The starting design was an antibody Fv modelled against PqqD, the pyrroloquinoline quinone biosynthesis peptide chaperone from Actinomycetes.

Target sequence: MDSTDRPRLARHVRMTFCRTRQRHILQRPETVVVLNGSGADILALCDGRHTVAEIVAELGARYGTVPGDEVRRFLTRLVARRCVELTHG

Starting Fv: VH: EVKLEESGGGLVQAGGSMKLSCVASGFTFSNYYMNWVRQSPEKGLEWVAEIRIKPDNYATHYAESVKGRFSISRDDSRSTVYLQMNNLRAEDTGIYYCTRDDGFIGDPFEYWGQGTSVTVSS VL: DIVLTQSPASLAVSPGQRATISCRPSESSESISISEVNWFQQKPGQPPKLLIYAASNLESGVPARFTGSGSGTDFSLNIHPMEEDDIAMYFCQQTDITSYTFGGGTKLEIK

Here is the predicted structure of the unmutated complex.
Amino acid sequence: MDSTDRPRLARHVRMTFCRTRQRHILQRPETVVVLNGSGADILALCDGRHTVAEIVAELGARYGTVPGDEVRRFLTRLVARRCVELTHG
Amino acid sequence: EVKLEESGGGLVQAGGSMKLSCVASGFTFSNYYMNWVRQSPEKGLEWVAEIRIKPDNYATHYAESVKGRFSISRDDSRSTVYLQMNNLRAEDTGIYYCTRDDGFIGDPFEYWGQGTSVTVSS
Amino acid sequence: DIVLTQSPASLAVSPGQRATISCRPSESSESISISEVNWFQQKPGQPPKLLIYAASNLESGVPARFTGSGSGTDFSLNIHPMEEDDIAMYFCQQTDITSYTFGGGTKLEIK
């Protein structure tokens, strides 16, 4: 995954807050993926228009230090789960 | 490289107290939920407690078997998670691991320490 | 809470053959169903090691002879070809519900 990639949620994936779990989830037709707190913040910036580099920079402005490698690892796992799609920039 | 090192275990009498520590390195500790998992021959692997991060007001969650007796806490400046164990029982005997999940997904405990042994005698 | 029932409790497999370990979640009284499980390997004196996440995704550095499959009520871990290095305990785990339940474990041996 390159810093110039532009991630977005896959077409049939929706992020919502699950009151029972007290966590954000990604809903797919047949499965859910449970998110930790910072994961929801990353995915809120995944609109197909931000690059990975821009997402890392925005999170850094909010939280101070945000390692780009951790963000890329997270997004790479979600691409493998078909929850996130990439457009190469 | 991610490293987790538990300490503070040992022998303790039933009804006693013990505090475990786990020092973390190789990652941005303050961005990760931390957990304790214990293992015994009788019960196998058993999740014990979770502590979340500052944006979640450090929310904590406990297994029903330890609720009210155990308290998880963290010190982000020292990259350390703690487990205060009170009113210990024989069934609390086991190896206690601290674990980090994959950080942003409530998925598996990807990194584990070597564990610290707790023995509760009657 | 959800109970994860692993079967068999113990399995002996000849080198080069296929080992199959099953994990069955109980029906939950909670409003949330199990959609996926994770698989761990544990060798004596070591902590558990993640093999498979989200039912079928191979963790980095894990050999391709490990495969995970299944959905909903029946999940399996498959090892093919079986090697002596694979002698270990194997555990499934759910993370859909905050209780983070583990299965009881399966001991895998060489026949």

Residues are numbered sequentially along each chain, not by an antibody convention. All structures and outcomes here were computed, and none was measured in an assay.

Heavy-chain CDR-H3 lay across the target's N36 loop and adjoining helices. Its backbone hydrogen-bonded to target V34 and N36, heavy-chain F104 packed between the helices, and acidic side chains paired with target R73, R77 and R81. The light chain touched target T20, R21, T31 and V32 and also reached the arginine-rich helix. This design was the first reference, the running best from which each variant was made and against which it was judged.

## Variant 1

The edits were heavy-chain R52->M + I53->T, in CDR-H2. R52 had hydrogen-bonded to the backbone of target Q22 and packed against the like-charged target R23, while I53 grazed target S38.

The variant ranked level with the reference and was not kept. Both new side chains made only marginal contact, but heavy-chain E50 gained a salt bridge to target R23. Better charge pairing may have offset the lost hydrogen bond and packing.

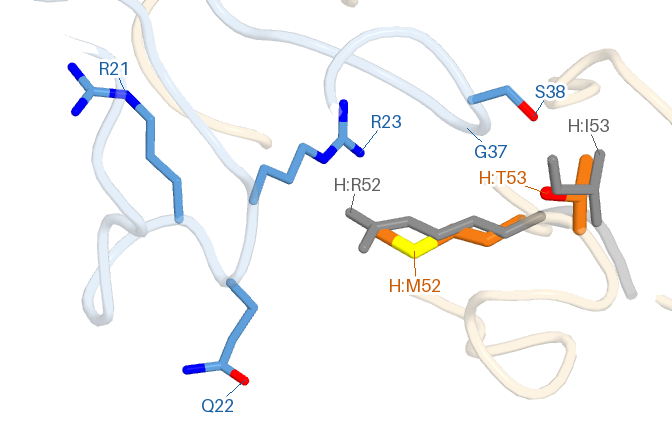
Heavy-chain R52->M + I53->T near target Q22, R23, G37 and S38, with old side chains gray, new ones orange and target residues blue. Throughout, dashed lines are the polar contacts of just the one model drawn; the text goes by what most predictions agree on, which may be fewer bonds.

## Variant 2

Heavy-chain Y32->H + R52->A were combined with light-chain N57->R. Y32 had hydrogen-bonded to and packed on target E70, R52 met target Q22 and R23, and N57 lay at the fringe of target A80 and R81.

The predicted effect was negative, and no reliable pose emerged. Shorter heavy-chain side chains may have lost their partners, or the added arginine may have been repelled by target R81.

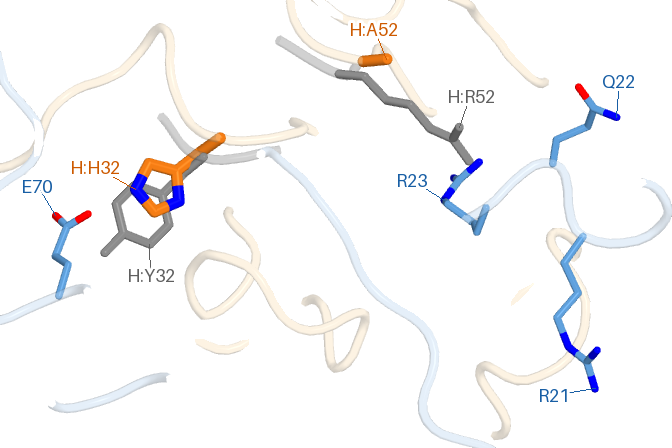
Heavy-chain R52->A + Y32->H with target R21, Q22, R23 and E70.

## Variant 3

This variant carried heavy-chain R100->Q + F104->W and light-chain S35->Y. R100 had sat near the like-charged target R73. F104 shared a backbone hydrogen bond with target N36 and packed on S38, G39, I42, E70 and F74. Light-chain S35 touched target T31 and hydrogen-bonded to the V32 backbone.

It scored below the reference, and its placement was uncertain. Enlarging two residues already in contact could have crowded the interface, though no single edit could be blamed.

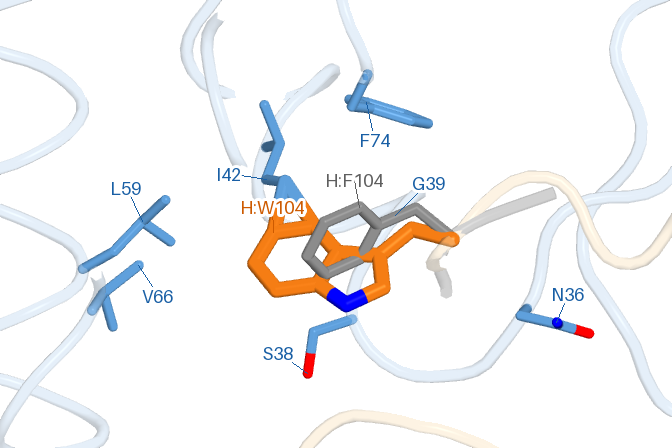
Heavy-chain F104->W with target N36, S38, G39, I42, L59, V66 and F74.

## Variant 4

Heavy-chain R52->P + R100->Y replaced the arginines that lay beside target R23 and R73, respectively.

The variant ranked worse and could not be docked with confidence. Removing like charges was therefore not sufficient for a gain. Since methionine had been tolerated at heavy-chain 52, proline's backbone constraint was one possible cause, and the new ring at 100 another.

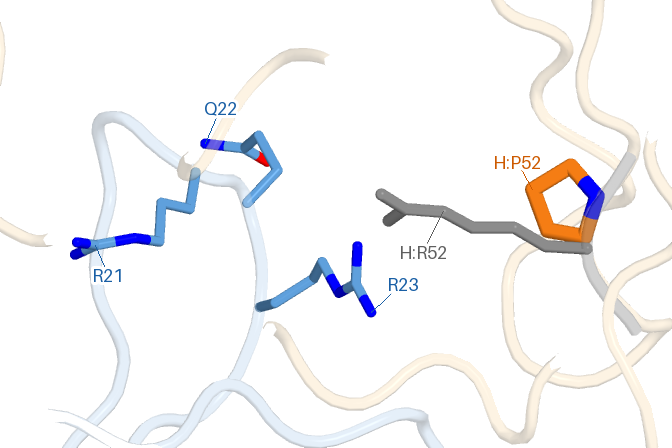
Heavy-chain R52->P with target R21, Q22 and R23, the variant laid onto the reference pose.

## Variant 5

Heavy-chain Y33->P + F104->G came with light-chain N57->D. Y33 had packed on target N36 and hydrogen-bonded to the G37 backbone, F104 lay among target G39, I42 and F74, and N57 skirted target A80 and R81.

The modelled interaction got weaker, with no dependable binding geometry. Losing both aromatic rings around the target's N36 loop plausibly outweighed any benefit of an acid near R81.

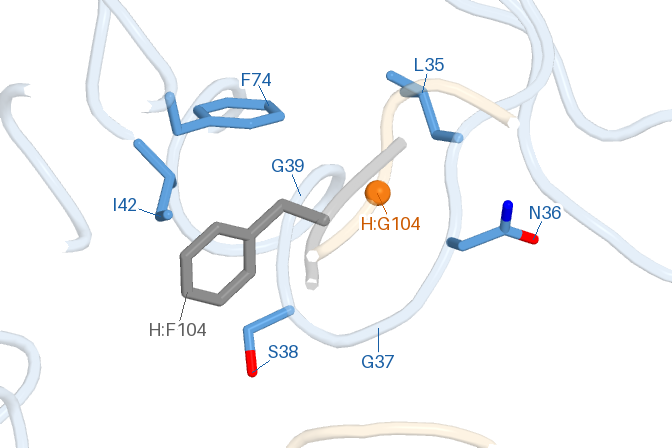
Heavy-chain F104->G with target L35 through G39, I42 and F74.

## Variant 6

The edits were heavy-chain G103->M + F104->Y and light-chain S33->T. G103 had offered only a backbone hydrogen bond to target N36, F104 packed between the target helices, and S33 brushed target R21.

This variant scored above the reference and replaced it, carrying all three edits forward. Heavy-chain M103 packed on target P67 and E70, and Y104 kept the phenylalanine's contacts while adding target V71. Light-chain T33 made no steady contact. Heavy-chain E50 paired with target R23, and the heavy-chain D102 backbone switched its hydrogen bond from target R73 to N36. Broader packing probably helped, although the edits' separate shares were unknown.

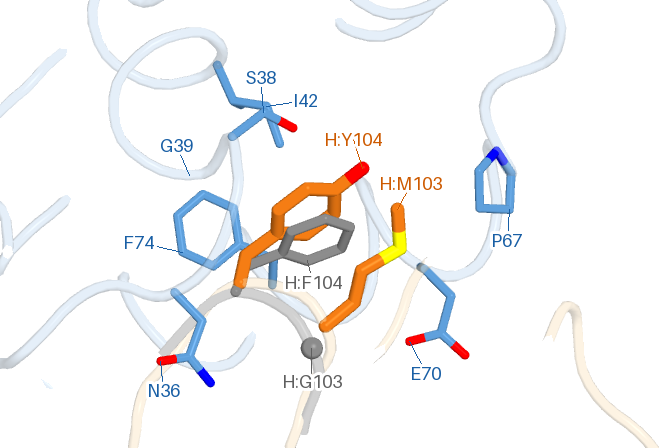
Heavy-chain F104->Y + G103->M with target N36, G39, I42, P67, E70 and F74.

## Variant 7

Heavy-chain Y33->H was made alone. The tyrosine had packed on target N36 and G37 and hydrogen-bonded to the G37 backbone.

The predicted effect was negative. Histidine still packed on N36 but lost G37, suggesting that the shorter ring fell short of the backbone and gained nothing in exchange.

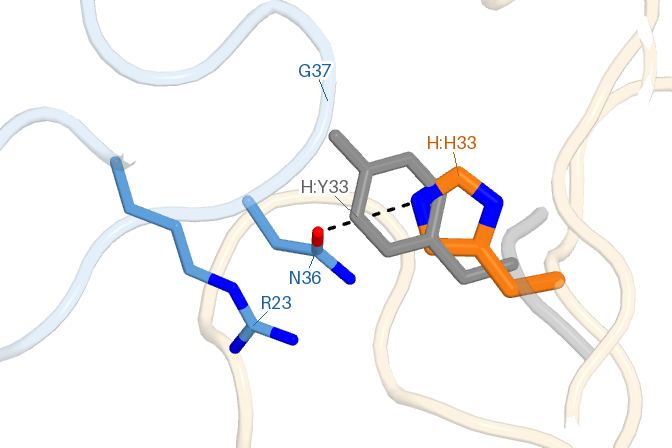
Heavy-chain Y33->H with target R23, N36 and G37.

## Variant 8

Heavy-chain Y33->Q + I105->H were joined by light-chain N57->V. Y33 had contacted target N36 and G37. I105 hydrogen-bonded through its backbone to target N36 and packed on F74, R77 and L78, while light-chain N57 only skimmed target A80 and R81.

The ranking was essentially unchanged, so the reference stayed. Heavy-chain Q33 hydrogen-bonded to target R23, heavy-chain H105 moved to target V34 for packing and a backbone hydrogen bond, and light-chain V57 packed on target A80. These contacts may have balanced the losses, which included hydrogen bonds from heavy-chain D101 and light-chain Y100.

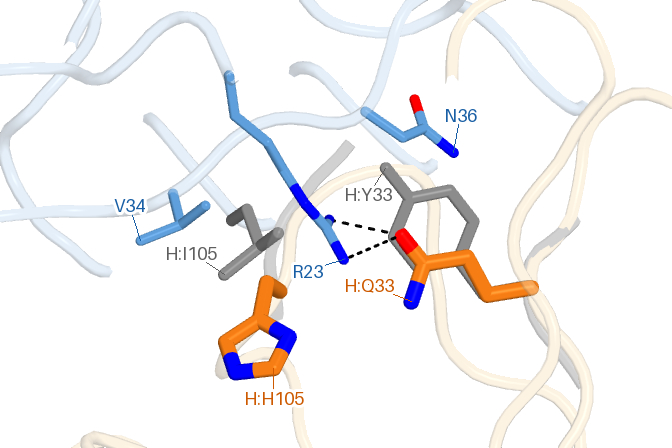
Heavy-chain I105->H + Y33->Q with target R23, V34 and N36, the reference laid onto the new pose.

## Variant 9

Heavy-chain Y104->K was paired with light-chain N57->E. Y104 had occupied the pocket lined by target G39, I42, V71 and F74, and N57 bordered target A80 and R81.

The variant ranked far worse and yielded no trustworthy pose. The likelier cause was the lysine, which would replace a ring with a positive charge in a largely nonpolar site near target arginines.

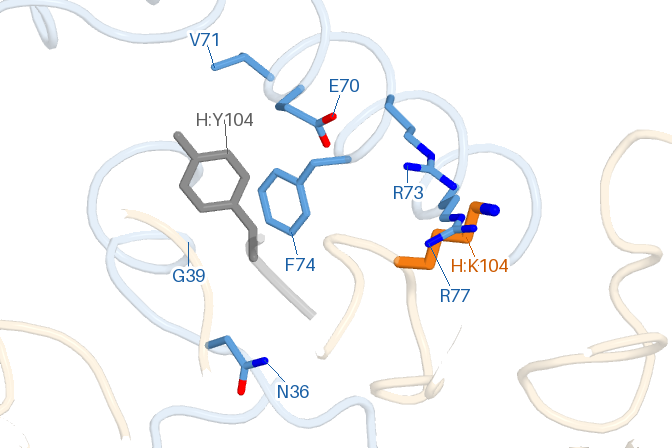
Heavy-chain Y104->K with target E70, V71, R73, F74 and R77, the variant laid onto the reference pose.

## Variant 10

The sole edit was heavy-chain D107->E. The aspartate had formed a salt bridge with target R81.

The modelled interaction got much stronger, and this variant became the reference. Glutamate kept the salt bridge, while light-chain Y100 gained packing and a hydrogen bond with target R21. The extra methylene may have let the charges pair with less strain, but the contacts did not fully explain so large a gain.

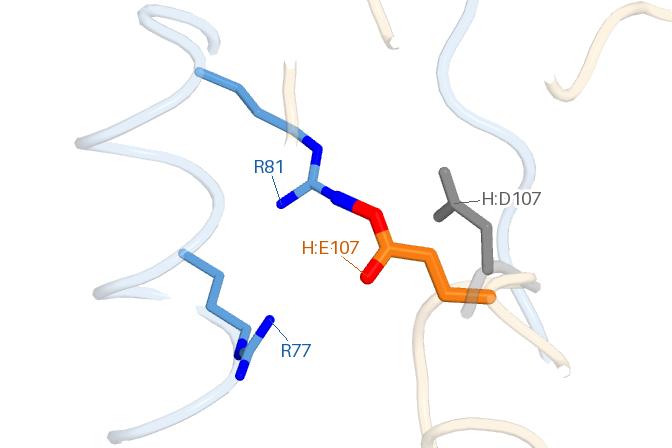
Heavy-chain D107->E with target R77 and R81.

## Variant 11

Heavy-chain D102->S + I105->R accompanied light-chain S99->D. D102 had formed a salt bridge with target R73 while lying near the like-charged E70. I105 packed on target F74 and L78, and both residues hydrogen-bonded through their backbones to target N36. Light-chain S99 grazed target R21.

It scored far below the reference, without a settled pose. Removing an acid and adding an arginine probably set CDR-H3 against the positive target helix.

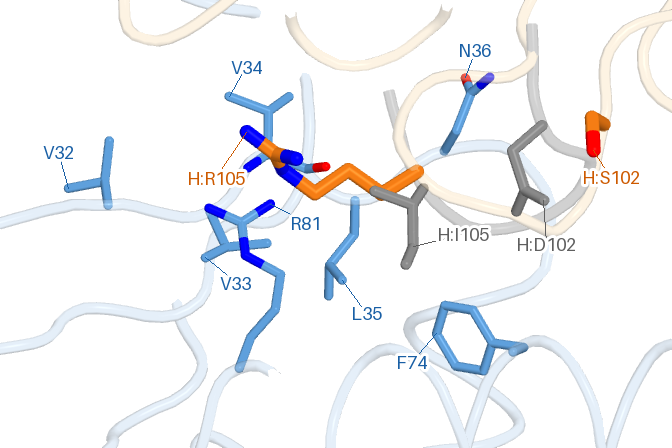
Heavy-chain I105->R + D102->S with target V32 through N36, F74 and R81.

## Variant 12

Heavy-chain D102->E was made with light-chain T95->N. D102 had paired with target R73 close to target E70, and T95 made faint contact with target R21 and V34.

The predicted effect was positive, and both edits passed into the new reference. Heavy-chain E102 bridged target R73 and R77, packed on R77 and no longer lay close to E70. Light-chain N95 had no steady contact. Heavy-chain E110 lost its bridge to R77, and light-chain Y100 let go of target R21. The longer acid was the likelier source of the gain, though it was not tested alone.

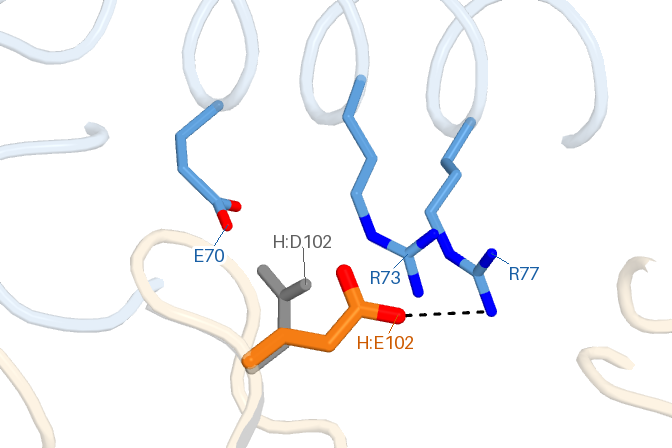
Heavy-chain D102->E with target E70, R73 and R77.

## Variant 13

The edits were heavy-chain E102->D + Y104->G. E102 had bridged target R73 and R77, and Y104 filled the pocket between target I42 and F74.

The modelled interaction got much weaker. Aspartate kept the salt bridges but lost the backbone hydrogen bond to target N36. Glycine kept its own bond to N36 but none of the ring's packing, and heavy-chain M103 lost target P67. Because earlier references had worked with aspartate at 102, the emptied pocket was probably the main cost.

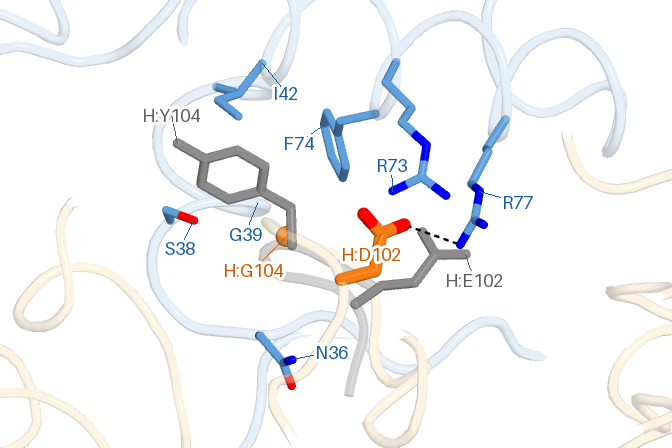
Heavy-chain Y104->G + E102->D with target N36, G39, I42, R73, F74 and R77.

## Variant 14

Light-chain T33->R + D96->R changed two peripheral residues, which had lightly touched target V32 and R21, respectively.

The variant ranked worse. Light-chain R33 found no stable partner, R96 made a backbone hydrogen bond to target R21, and light-chain E36 gained a salt bridge with target R81. These contacts did not explain the decline, but added positive charge facing an arginine-rich surface might have.

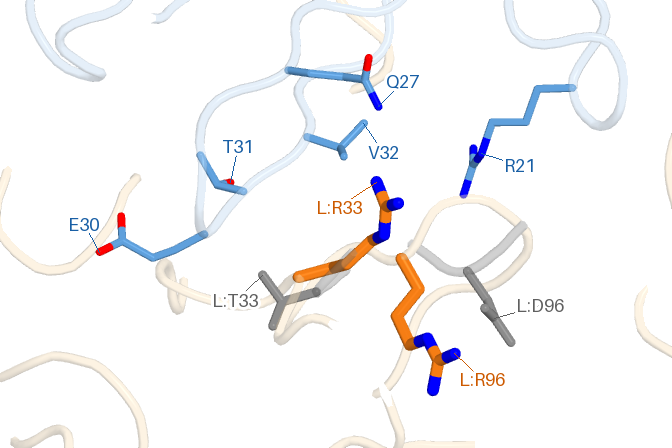
Light-chain T33->R + D96->R with target R21, Q27, E30, T31 and V32.

## Variant 15

Heavy-chain I105->F was tested alone. The isoleucine had packed on target F74 and L78, with a backbone hydrogen bond to target N36.

The predicted effect was strongly negative. Phenylalanine kept those contacts and also reached target V33, R77 and R81, so lost contacts were not the explanation. The ring may have crowded this spot, whereas the smaller histidine in variant 8 had settled against target V34. More contacts did not guarantee a better design.

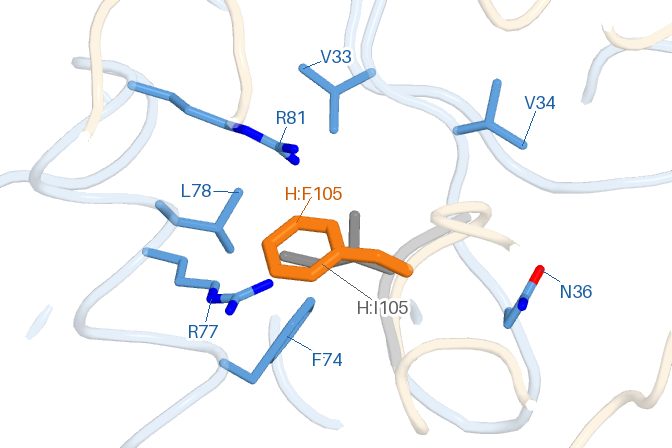
Heavy-chain I105->F with target V33, V34, N36, F74, R77, L78 and R81.

## The final design and its interface

Variant 12 was the best overall, ranking far better than the start, with a confidently predicted interface. It carried heavy-chain D102->E + G103->M + F104->Y + D107->E and light-chain S33->T + T95->N.

Final Fv: VH: EVKLEESGGGLVQAGGSMKLSCVASGFTFSNYYMNWVRQSPEKGLEWVAEIRIKPDNYATHYAESVKGRFSISRDDSRSTVYLQMNNLRAEDTGIYYCTRDEMYIGEPFEYWGQGTSVTVSS VL: DIVLTQSPASLAVSPGQRATISCRPSESSESITISEVNWFQQKPGQPPKLLIYAASNLESGVPARFTGSGSGTDFSLNIHPMEEDDIAMYFCQQNDITSYTFGGGTKLEIK

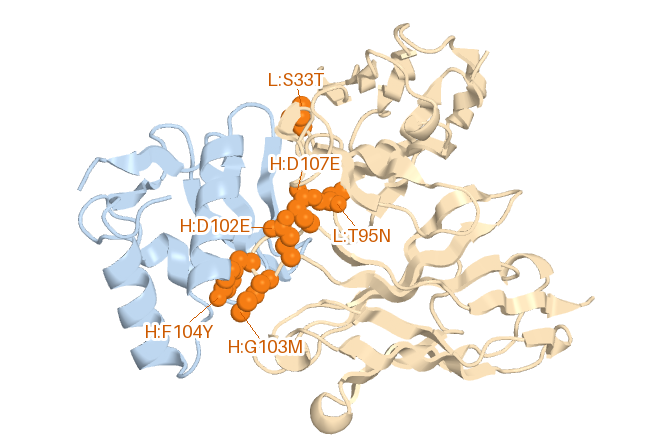
The final complex, with the target pale blue, the binder pale orange and side chains that differ from the start as orange spheres.

The predictions favored a CDR-H3 with its backbone bonded to target V34 and N36 and its side chains matched to the neighboring helices. Heavy-chain 104 suited tyrosine, filling the pocket at target G39, I42, V71 and F74, with methionine at 103 covering target P67 and E70. Heavy-chain 105 suited a compact isoleucine against target F74 and L78, and heavy-chain 33 a tyrosine long enough to reach target G37.

Target R73, R77 and R81 favored acidic partners. Glutamate at heavy-chain 107 gave the clearest single gain, and glutamate at heavy-chain 102 joined heavy-chain E110 and light-chain E59 along the same helix.

The predictions argued against phenylalanine at heavy-chain 105 and histidine at heavy-chain 33. From combined edits, and so less firmly, they also disfavored glycine, lysine or tryptophan at heavy-chain 104, prolines at heavy-chain 33 and 52, and new positive charges facing the target's arginines.